Designing a minibinder against a thioredoxin-like protein

A tryptophan on a surface loop was the landmark of this site on a thioredoxin-like protein from Alphaproteobacteria. Around it lay a proline, a leucine and, on a nearby helix, an arginine. All structures and binding effects described here were computed, and none was measured.

Target sequence: MATFIGDALTWGHGPTTLDVFLEPTCGHCGRAFAKLPALLEAAGEDRLTVRIFLQSQPWHLFSPVICRAILAAAATDGGKGAAWDIFEKVFAHRDDFIATEHCKGANMQVSQAEILSRIKALTGVDVTEPLELKAVTNEMKRHAKIARQNGVHGSPTFIVNGLINDGMGSRDEIGKWLVDLGLA

Starting binder, 64 residues: SPFDLLSDETLEKFKKYLKNKYGIDLDIEEDTIKQNGLTTKDVEKDFFENLFGGDIEKFKEALK

The binder faced the site with three helices and their connecting loops. Each step applied one or more swaps to the working design, the best so far, and was judged against it. Below, residues numbered up to 52 belong to the binder, and those from 55 upward to the target.

Step 1. Q35M replaced a glutamine in the binder's second helix that rested against the target's Arg148. Predicted affinity fell sharply, and the variant could not be placed reliably on the target. A greasy side chain probably made a poor neighbor for the charged arginine.

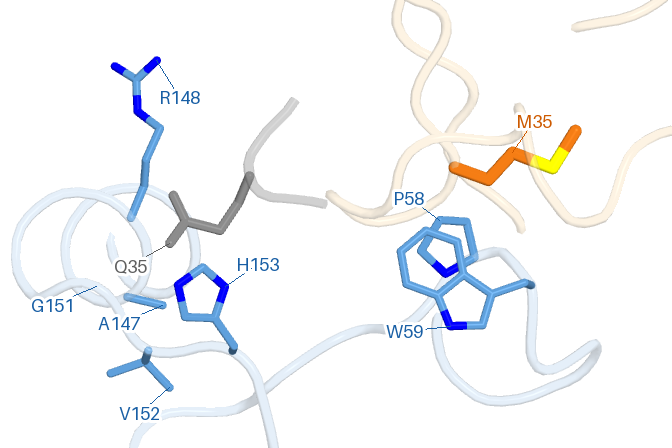
Q35M laid onto the earlier pose near Arg148 and His153, with the old side chain gray, the new one orange and target residues blue. Each close-up shows one of several predicted models, with close polar atoms joined by dashes; the discussion ignores those that don't recur across predictions.

Step 2. I24S changed a binder loop residue that lay against the target's Leu61 and Pro64. The predicted effect was strongly negative, with no dependable binding arrangement. Serine was probably too small and polar to cover this hydrophobic patch.

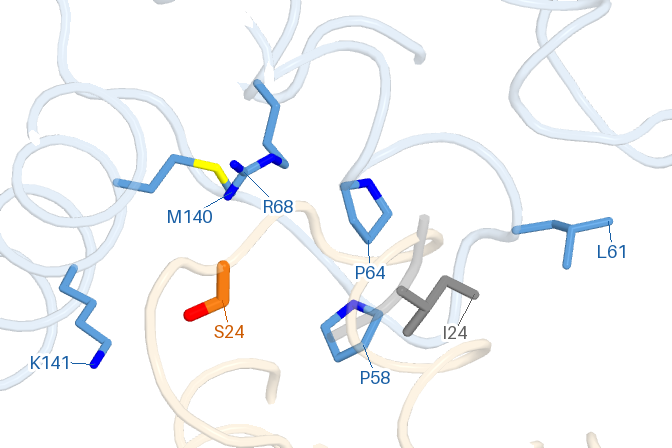
I24S laid onto the earlier pose near the target's Leu61 and Pro64.

Step 3. I24V/E29Y trimmed that isoleucine and replaced a second-helix glutamate that hydrogen-bonded to Ser56 and touched Pro58 and Pro64. Computed binding went up, and the pair entered the working design. Val24 kept both hydrophobic partners, while Tyr29 retained the glutamate's contacts and also packed against Ser56. An aromatic ring plausibly suited the prolines better than a charge did, though neither swap was tested alone.

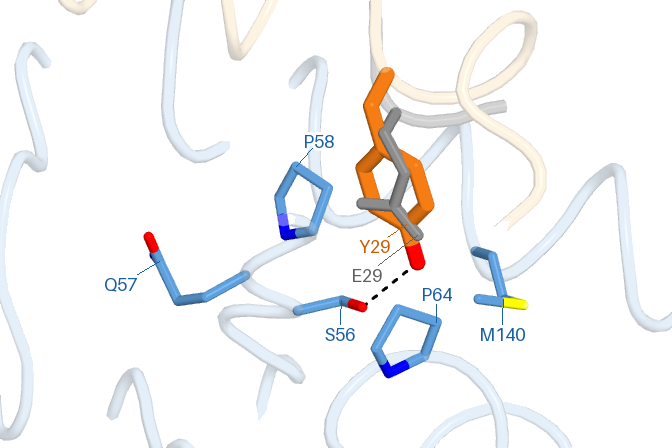
E29Y with the target's Ser56, Pro58 and Pro64.

Step 4. G23L/N50H altered a loop glycine that grazed Pro64, Val65 and Gln112, and a third-helix asparagine whose backbone bonded to that of Cys103. Predicted affinity hardly moved, and the pair was not kept. Leu23 reached Val65, Gln112 and Leu131, and His50 hydrogen-bonded to His102. However, Lys19 lost its bond to Gln112 and Leu51 left Met108, so gains and losses may have cancelled.

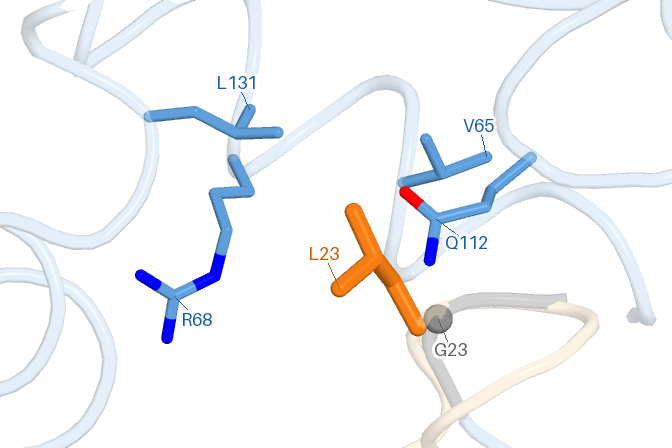
G23L with the target's Val65, Gln112 and Leu131.

Step 5. Q35E put a negative charge on a glutamine that by then touched both Arg148 and His153. The swap was predicted to improve binding and was carried forward. Glu35 kept the same partners, and Ile33 regained a contact with Pro58. Since the side chain barely changed shape, attraction to the positive arginine was the likely reason.

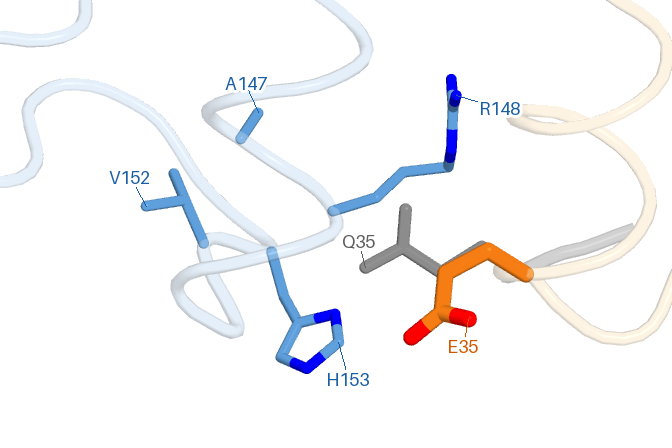
Q35E with the target's Arg148 and His153.

Step 6. N36F exchanged a second-helix asparagine lying against Trp59, the landmark tryptophan. The predicted effect was neutral, so the working design stayed as it was. Phe36 touched both Trp59 and His153, and Glu35 gained a hydrogen bond to His153. The ring fitted, but the contacts did not explain why it brought no benefit.

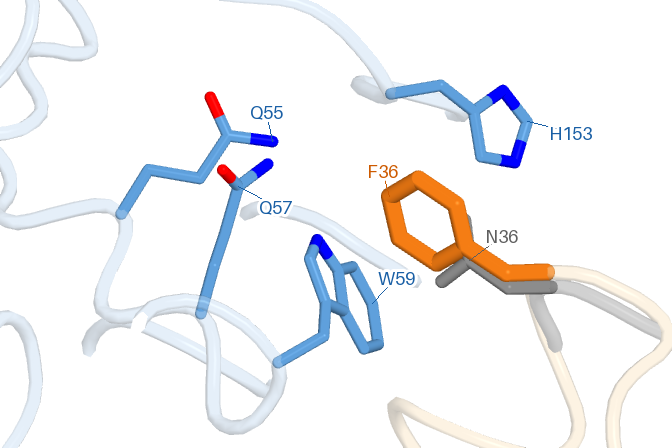
N36F with the target's Trp59 and His153.

Step 7. G23H/I28S changed the glycine near Val65 and a second-helix isoleucine resting on Thr137 and Lys141. Computed binding went down steeply, and no trustworthy pose emerged. Serine may have removed useful hydrophobic cover, or histidine may have fitted the loop badly. Bulk alone seemed an unlikely cause, since Leu23 had been accommodated.

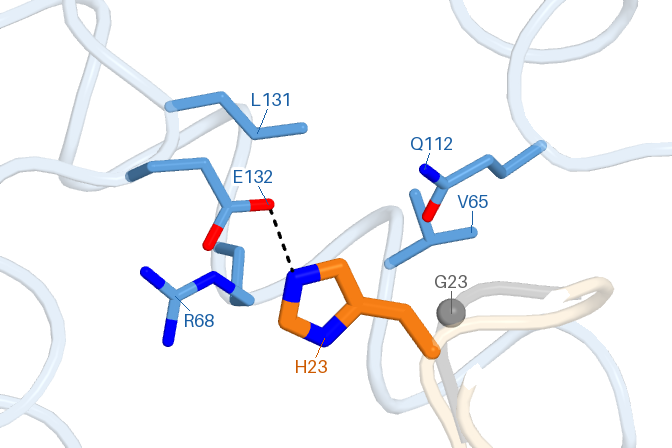
G23H with the target's Val65, Arg68 and Gln112.

Step 8. V24M lengthened the loop residue covering Leu61 and Pro64. It was expected neither to help nor to hurt, and valine stayed. Met24 held both contacts and added Pro58, suggesting that this patch accepted hydrophobic side chains of different shapes without rewarding extra reach.

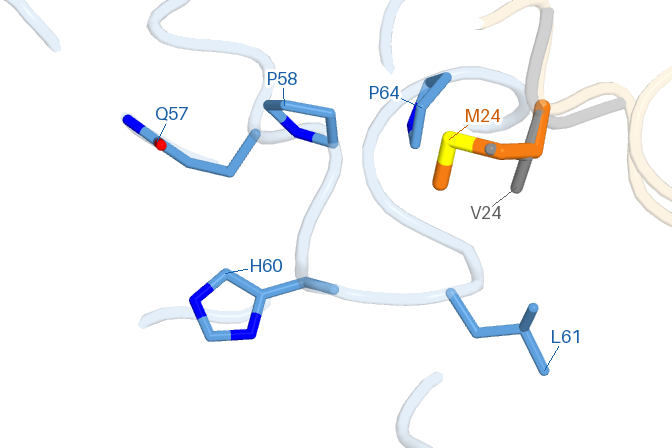
V24M with the target's Pro58, Leu61 and Pro64.

Step 9. V24A/I28A/N50Q shortened the residues on Leu61 and Pro64 and on Thr137 and Lys141, and lengthened the asparagine bonded to His102 and Cys103. The combination was predicted to impair binding severely. Ala24 and Gln50 only brushed the target, Ala28 made no lasting contact, and Asp31 lost its salt bridge to Arg148. The interface apparently loosened at several points, so no single swap could be blamed.

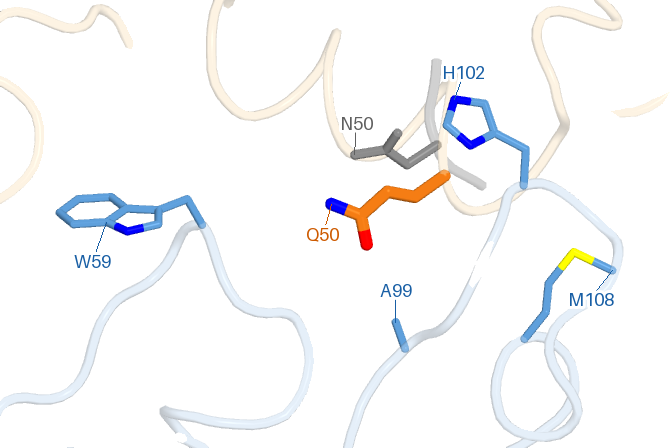
N50Q with the target's Trp59, His102 and Met108.

Step 10. K21A/Y22G stripped two side chains from the first helix. Lys21 had touched Ser111 and shared a backbone hydrogen bond with Gln112, while Tyr22 had lain on Leu61 and bonded to the backbone of Met108. Predicted affinity fell drastically, leaving no reliable complex to inspect. Losing the ring probably removed an anchor, and glycine may also have destabilized the helix.

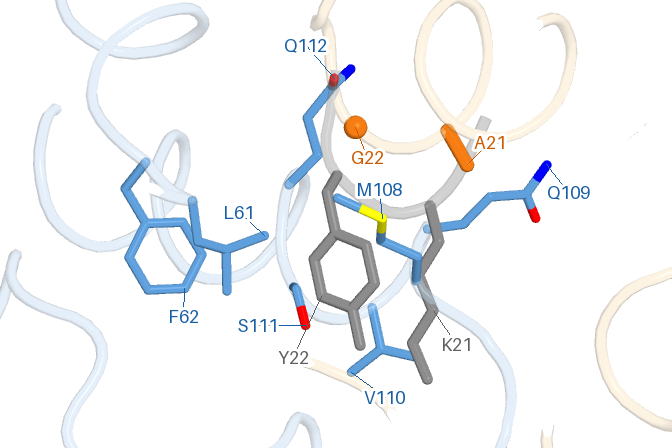
K21A/Y22G with the target's Leu61, Met108, Ser111 and Gln112.

Step 11. V24A/Y29D/E44M changed the valine on Leu61 and Pro64, the tyrosine spanning Ser56 and both prolines, and a third-helix glutamate with no stable target partner. These swaps were expected to hurt greatly. Ala24 again made only glancing contact, Asp29 kept just Pro58, and Met44 found no partner. Shrinking two neighbors probably left the hydrophobic patch poorly covered.

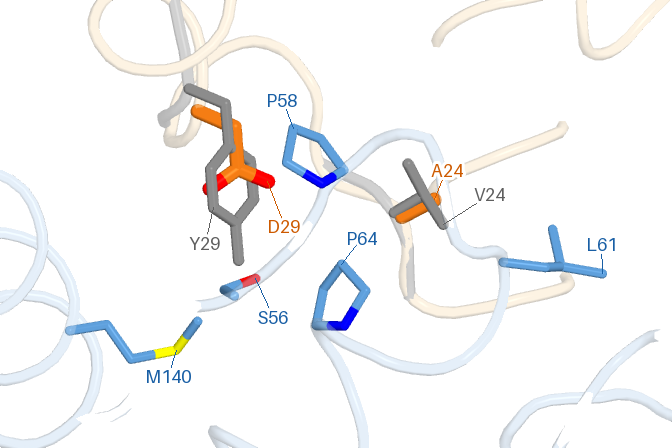
V24A/Y29D with the target's Ser56, Pro58, Leu61 and Pro64.

Step 12. V24L/N36D/F47L altered the same valine, the asparagine on Trp59, and a third-helix phenylalanine that contacted Pro58, Trp59 and Leu61. Computed binding went far down. Leu24 traded Leu61 for Pro58, Asp36 merely skimmed His153, and Leu47 scarcely reached Pro58. Thr32 also lost Trp59. Thinner packing around the tryptophan loop was the likely cost, although the swaps were not separated.

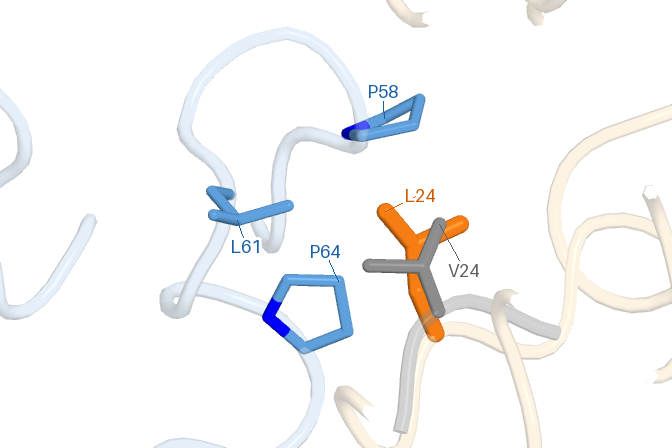
V24L with the target's Pro58, Leu61 and Pro64.

Step 13. L5K/I28L/N36F replaced a loop leucine with no steady target contact, the isoleucine on Thr137 and Lys141, and the asparagine on Trp59. The predicted effect was positive, and all three swaps joined the working design. Lys5 stayed off the target, Leu28 touched only Lys141, and Phe36 spanned Trp59 and His153. Val24 gained Pro58, and Glu35 bonded to His153. Because N36F alone had been neutral, the gain presumably required at least one of the other swaps, perhaps through a subtle reseating of the binder.

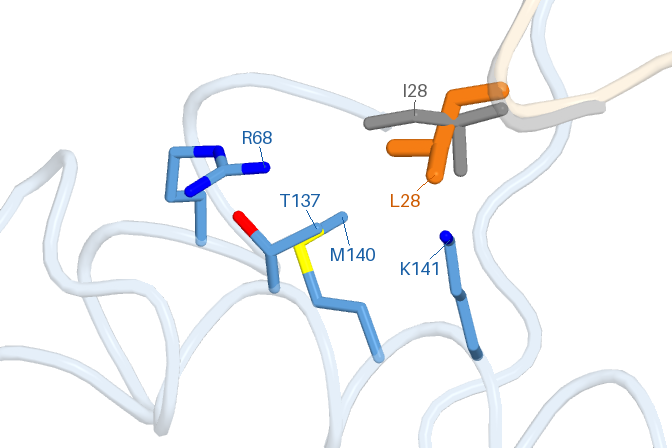
I28L with the target's Thr137, Met140 and Lys141.

Step 14. E35L removed the charge from the residue that touched Arg148 and hydrogen-bonded to His153. Predicted affinity fell. Leu35 spread across Ala147, Arg148, Gly151, Val152 and His153, but the hydrogen bond disappeared and Val24 lost Pro58. Together with the methionine result, this suggested that polar character mattered more here than broad contact.

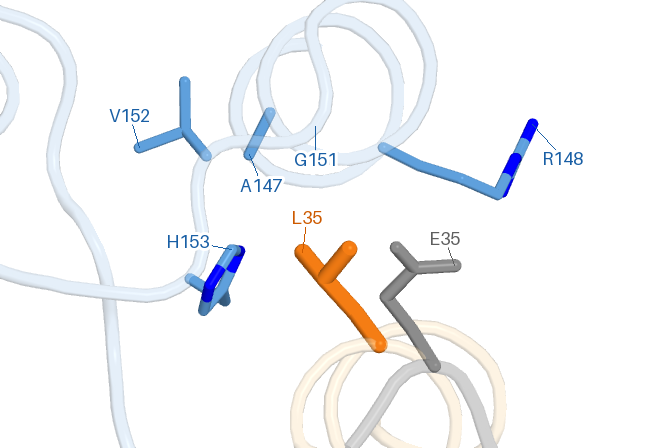
E35L with the target's Ala147, Arg148 and His153.

Step 15. Y29E/F36R put charges in place of the tyrosine over Ser56 and the prolines and the phenylalanine on Trp59 and His153. The predicted effect was heavily negative. Glu29 still bonded to Ser56 and touched Pro58, but missed Pro64. Arg36 lay on Trp59 and bonded to the backbone of His153, while Leu38 lost Trp59. Hydrogen bonds apparently could not make up for the lost nonpolar packing.

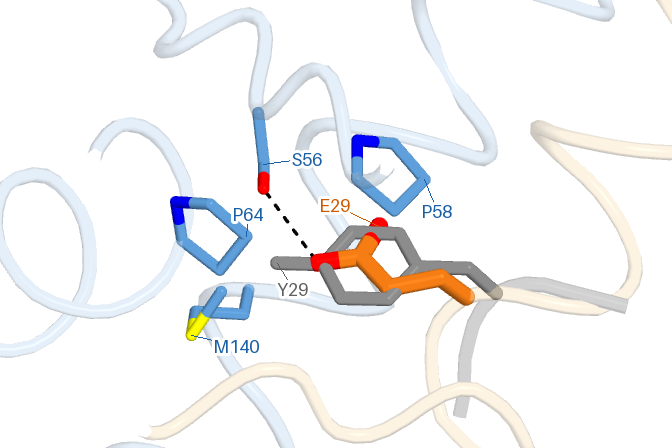
Y29E with the target's Ser56, Pro58 and Pro64.

Step 16. K21F/Y22K/L51Y changed the lysine beside Ser111 and Gln112, the tyrosine that now packed against Leu61, Phe62 and Val110 while bonding to Met108, and a third-helix leucine on Met108. The trio was expected to hurt badly. Phe21 preserved the lysine's contacts, and Tyr51 added Leu61. Lys22 kept Leu61 and bonded to the Met108 and Val110 backbones, but no longer packed on Phe62 or Val110. Elsewhere, Val24 lost Leu61 and Thr32 lost Trp59. The missing ring at position 22 was a plausible but unproven cause.

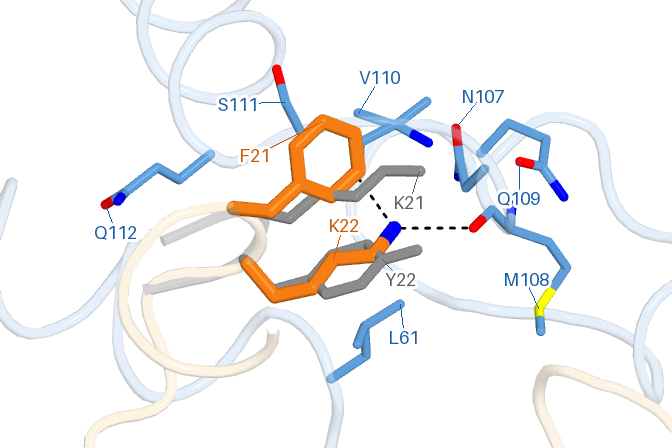
K21F/Y22K with the target's Leu61, Met108, Val110 and Ser111.

Step 17. Y29R/L51I/F52H replaced the tyrosine over the prolines, the leucine on Met108, and a third-helix phenylalanine that grazed Cys103. Computed binding went down sharply, and the variant found no convincing placement. Arginine may have suited the prolines poorly, though the other two swaps could also have contributed.

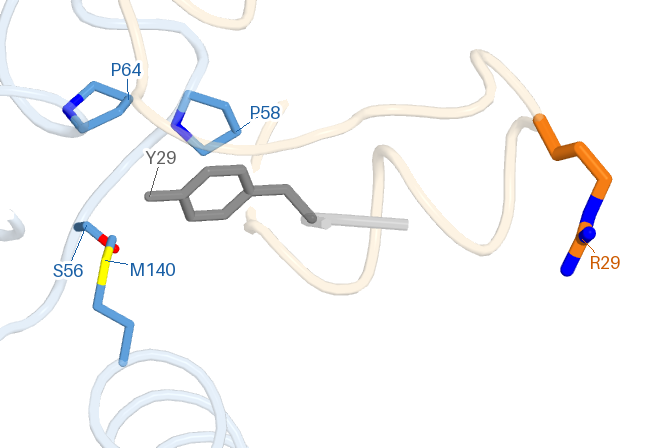
Y29R laid onto the earlier pose near the target's Ser56, Pro58 and Pro64.

The best design overall came from step 13 and carried L5K/I24V/I28L/E29Y/Q35E/N36F. Its predicted binding was far better than that of the starting design, and its interface was modelled with confidence.

Final binder: SPFDKLSDETLEKFKKYLKNKYGVDLDLYEDTIKEFGLTTKDVEKDFFENLFGGDIEKFKEALK

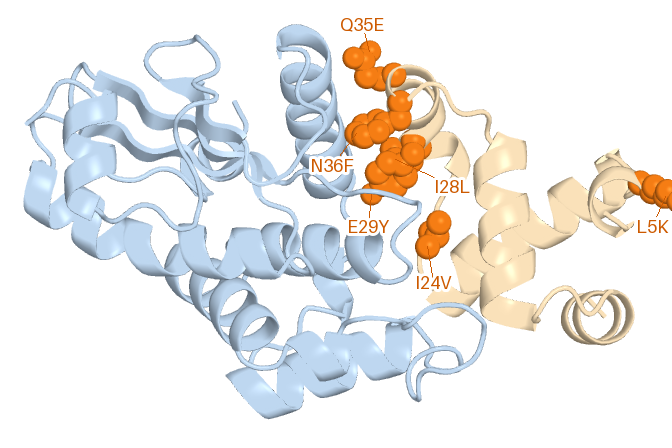
The final complex, with the target pale blue, the binder pale orange and the side chains that differ from the start shown as orange spheres.

The predictions favored a binder that covered the target's Pro58, Trp59, Leu61 and Pro64 with nonpolar surface. Position 24 needed a hydrophobic side chain such as valine or methionine, and every variant with serine or alanine there fared poorly. The best design had tyrosines at 22 and 29, each combining packing with a hydrogen bond, as well as phenylalanine at 47 and leucine at 28, although the evidence for these came only from combined swaps. Position 36 accepted asparagine or phenylalanine against Trp59.

Beside the target's Arg148 and His153, the predictions favored glutamate at 35, close to the salt bridge made by Asp31. They argued against hydrophobic residues at 35, against shrinking the side chains over the nonpolar patch, and, more tentatively, against charges at 22, 29 and 36.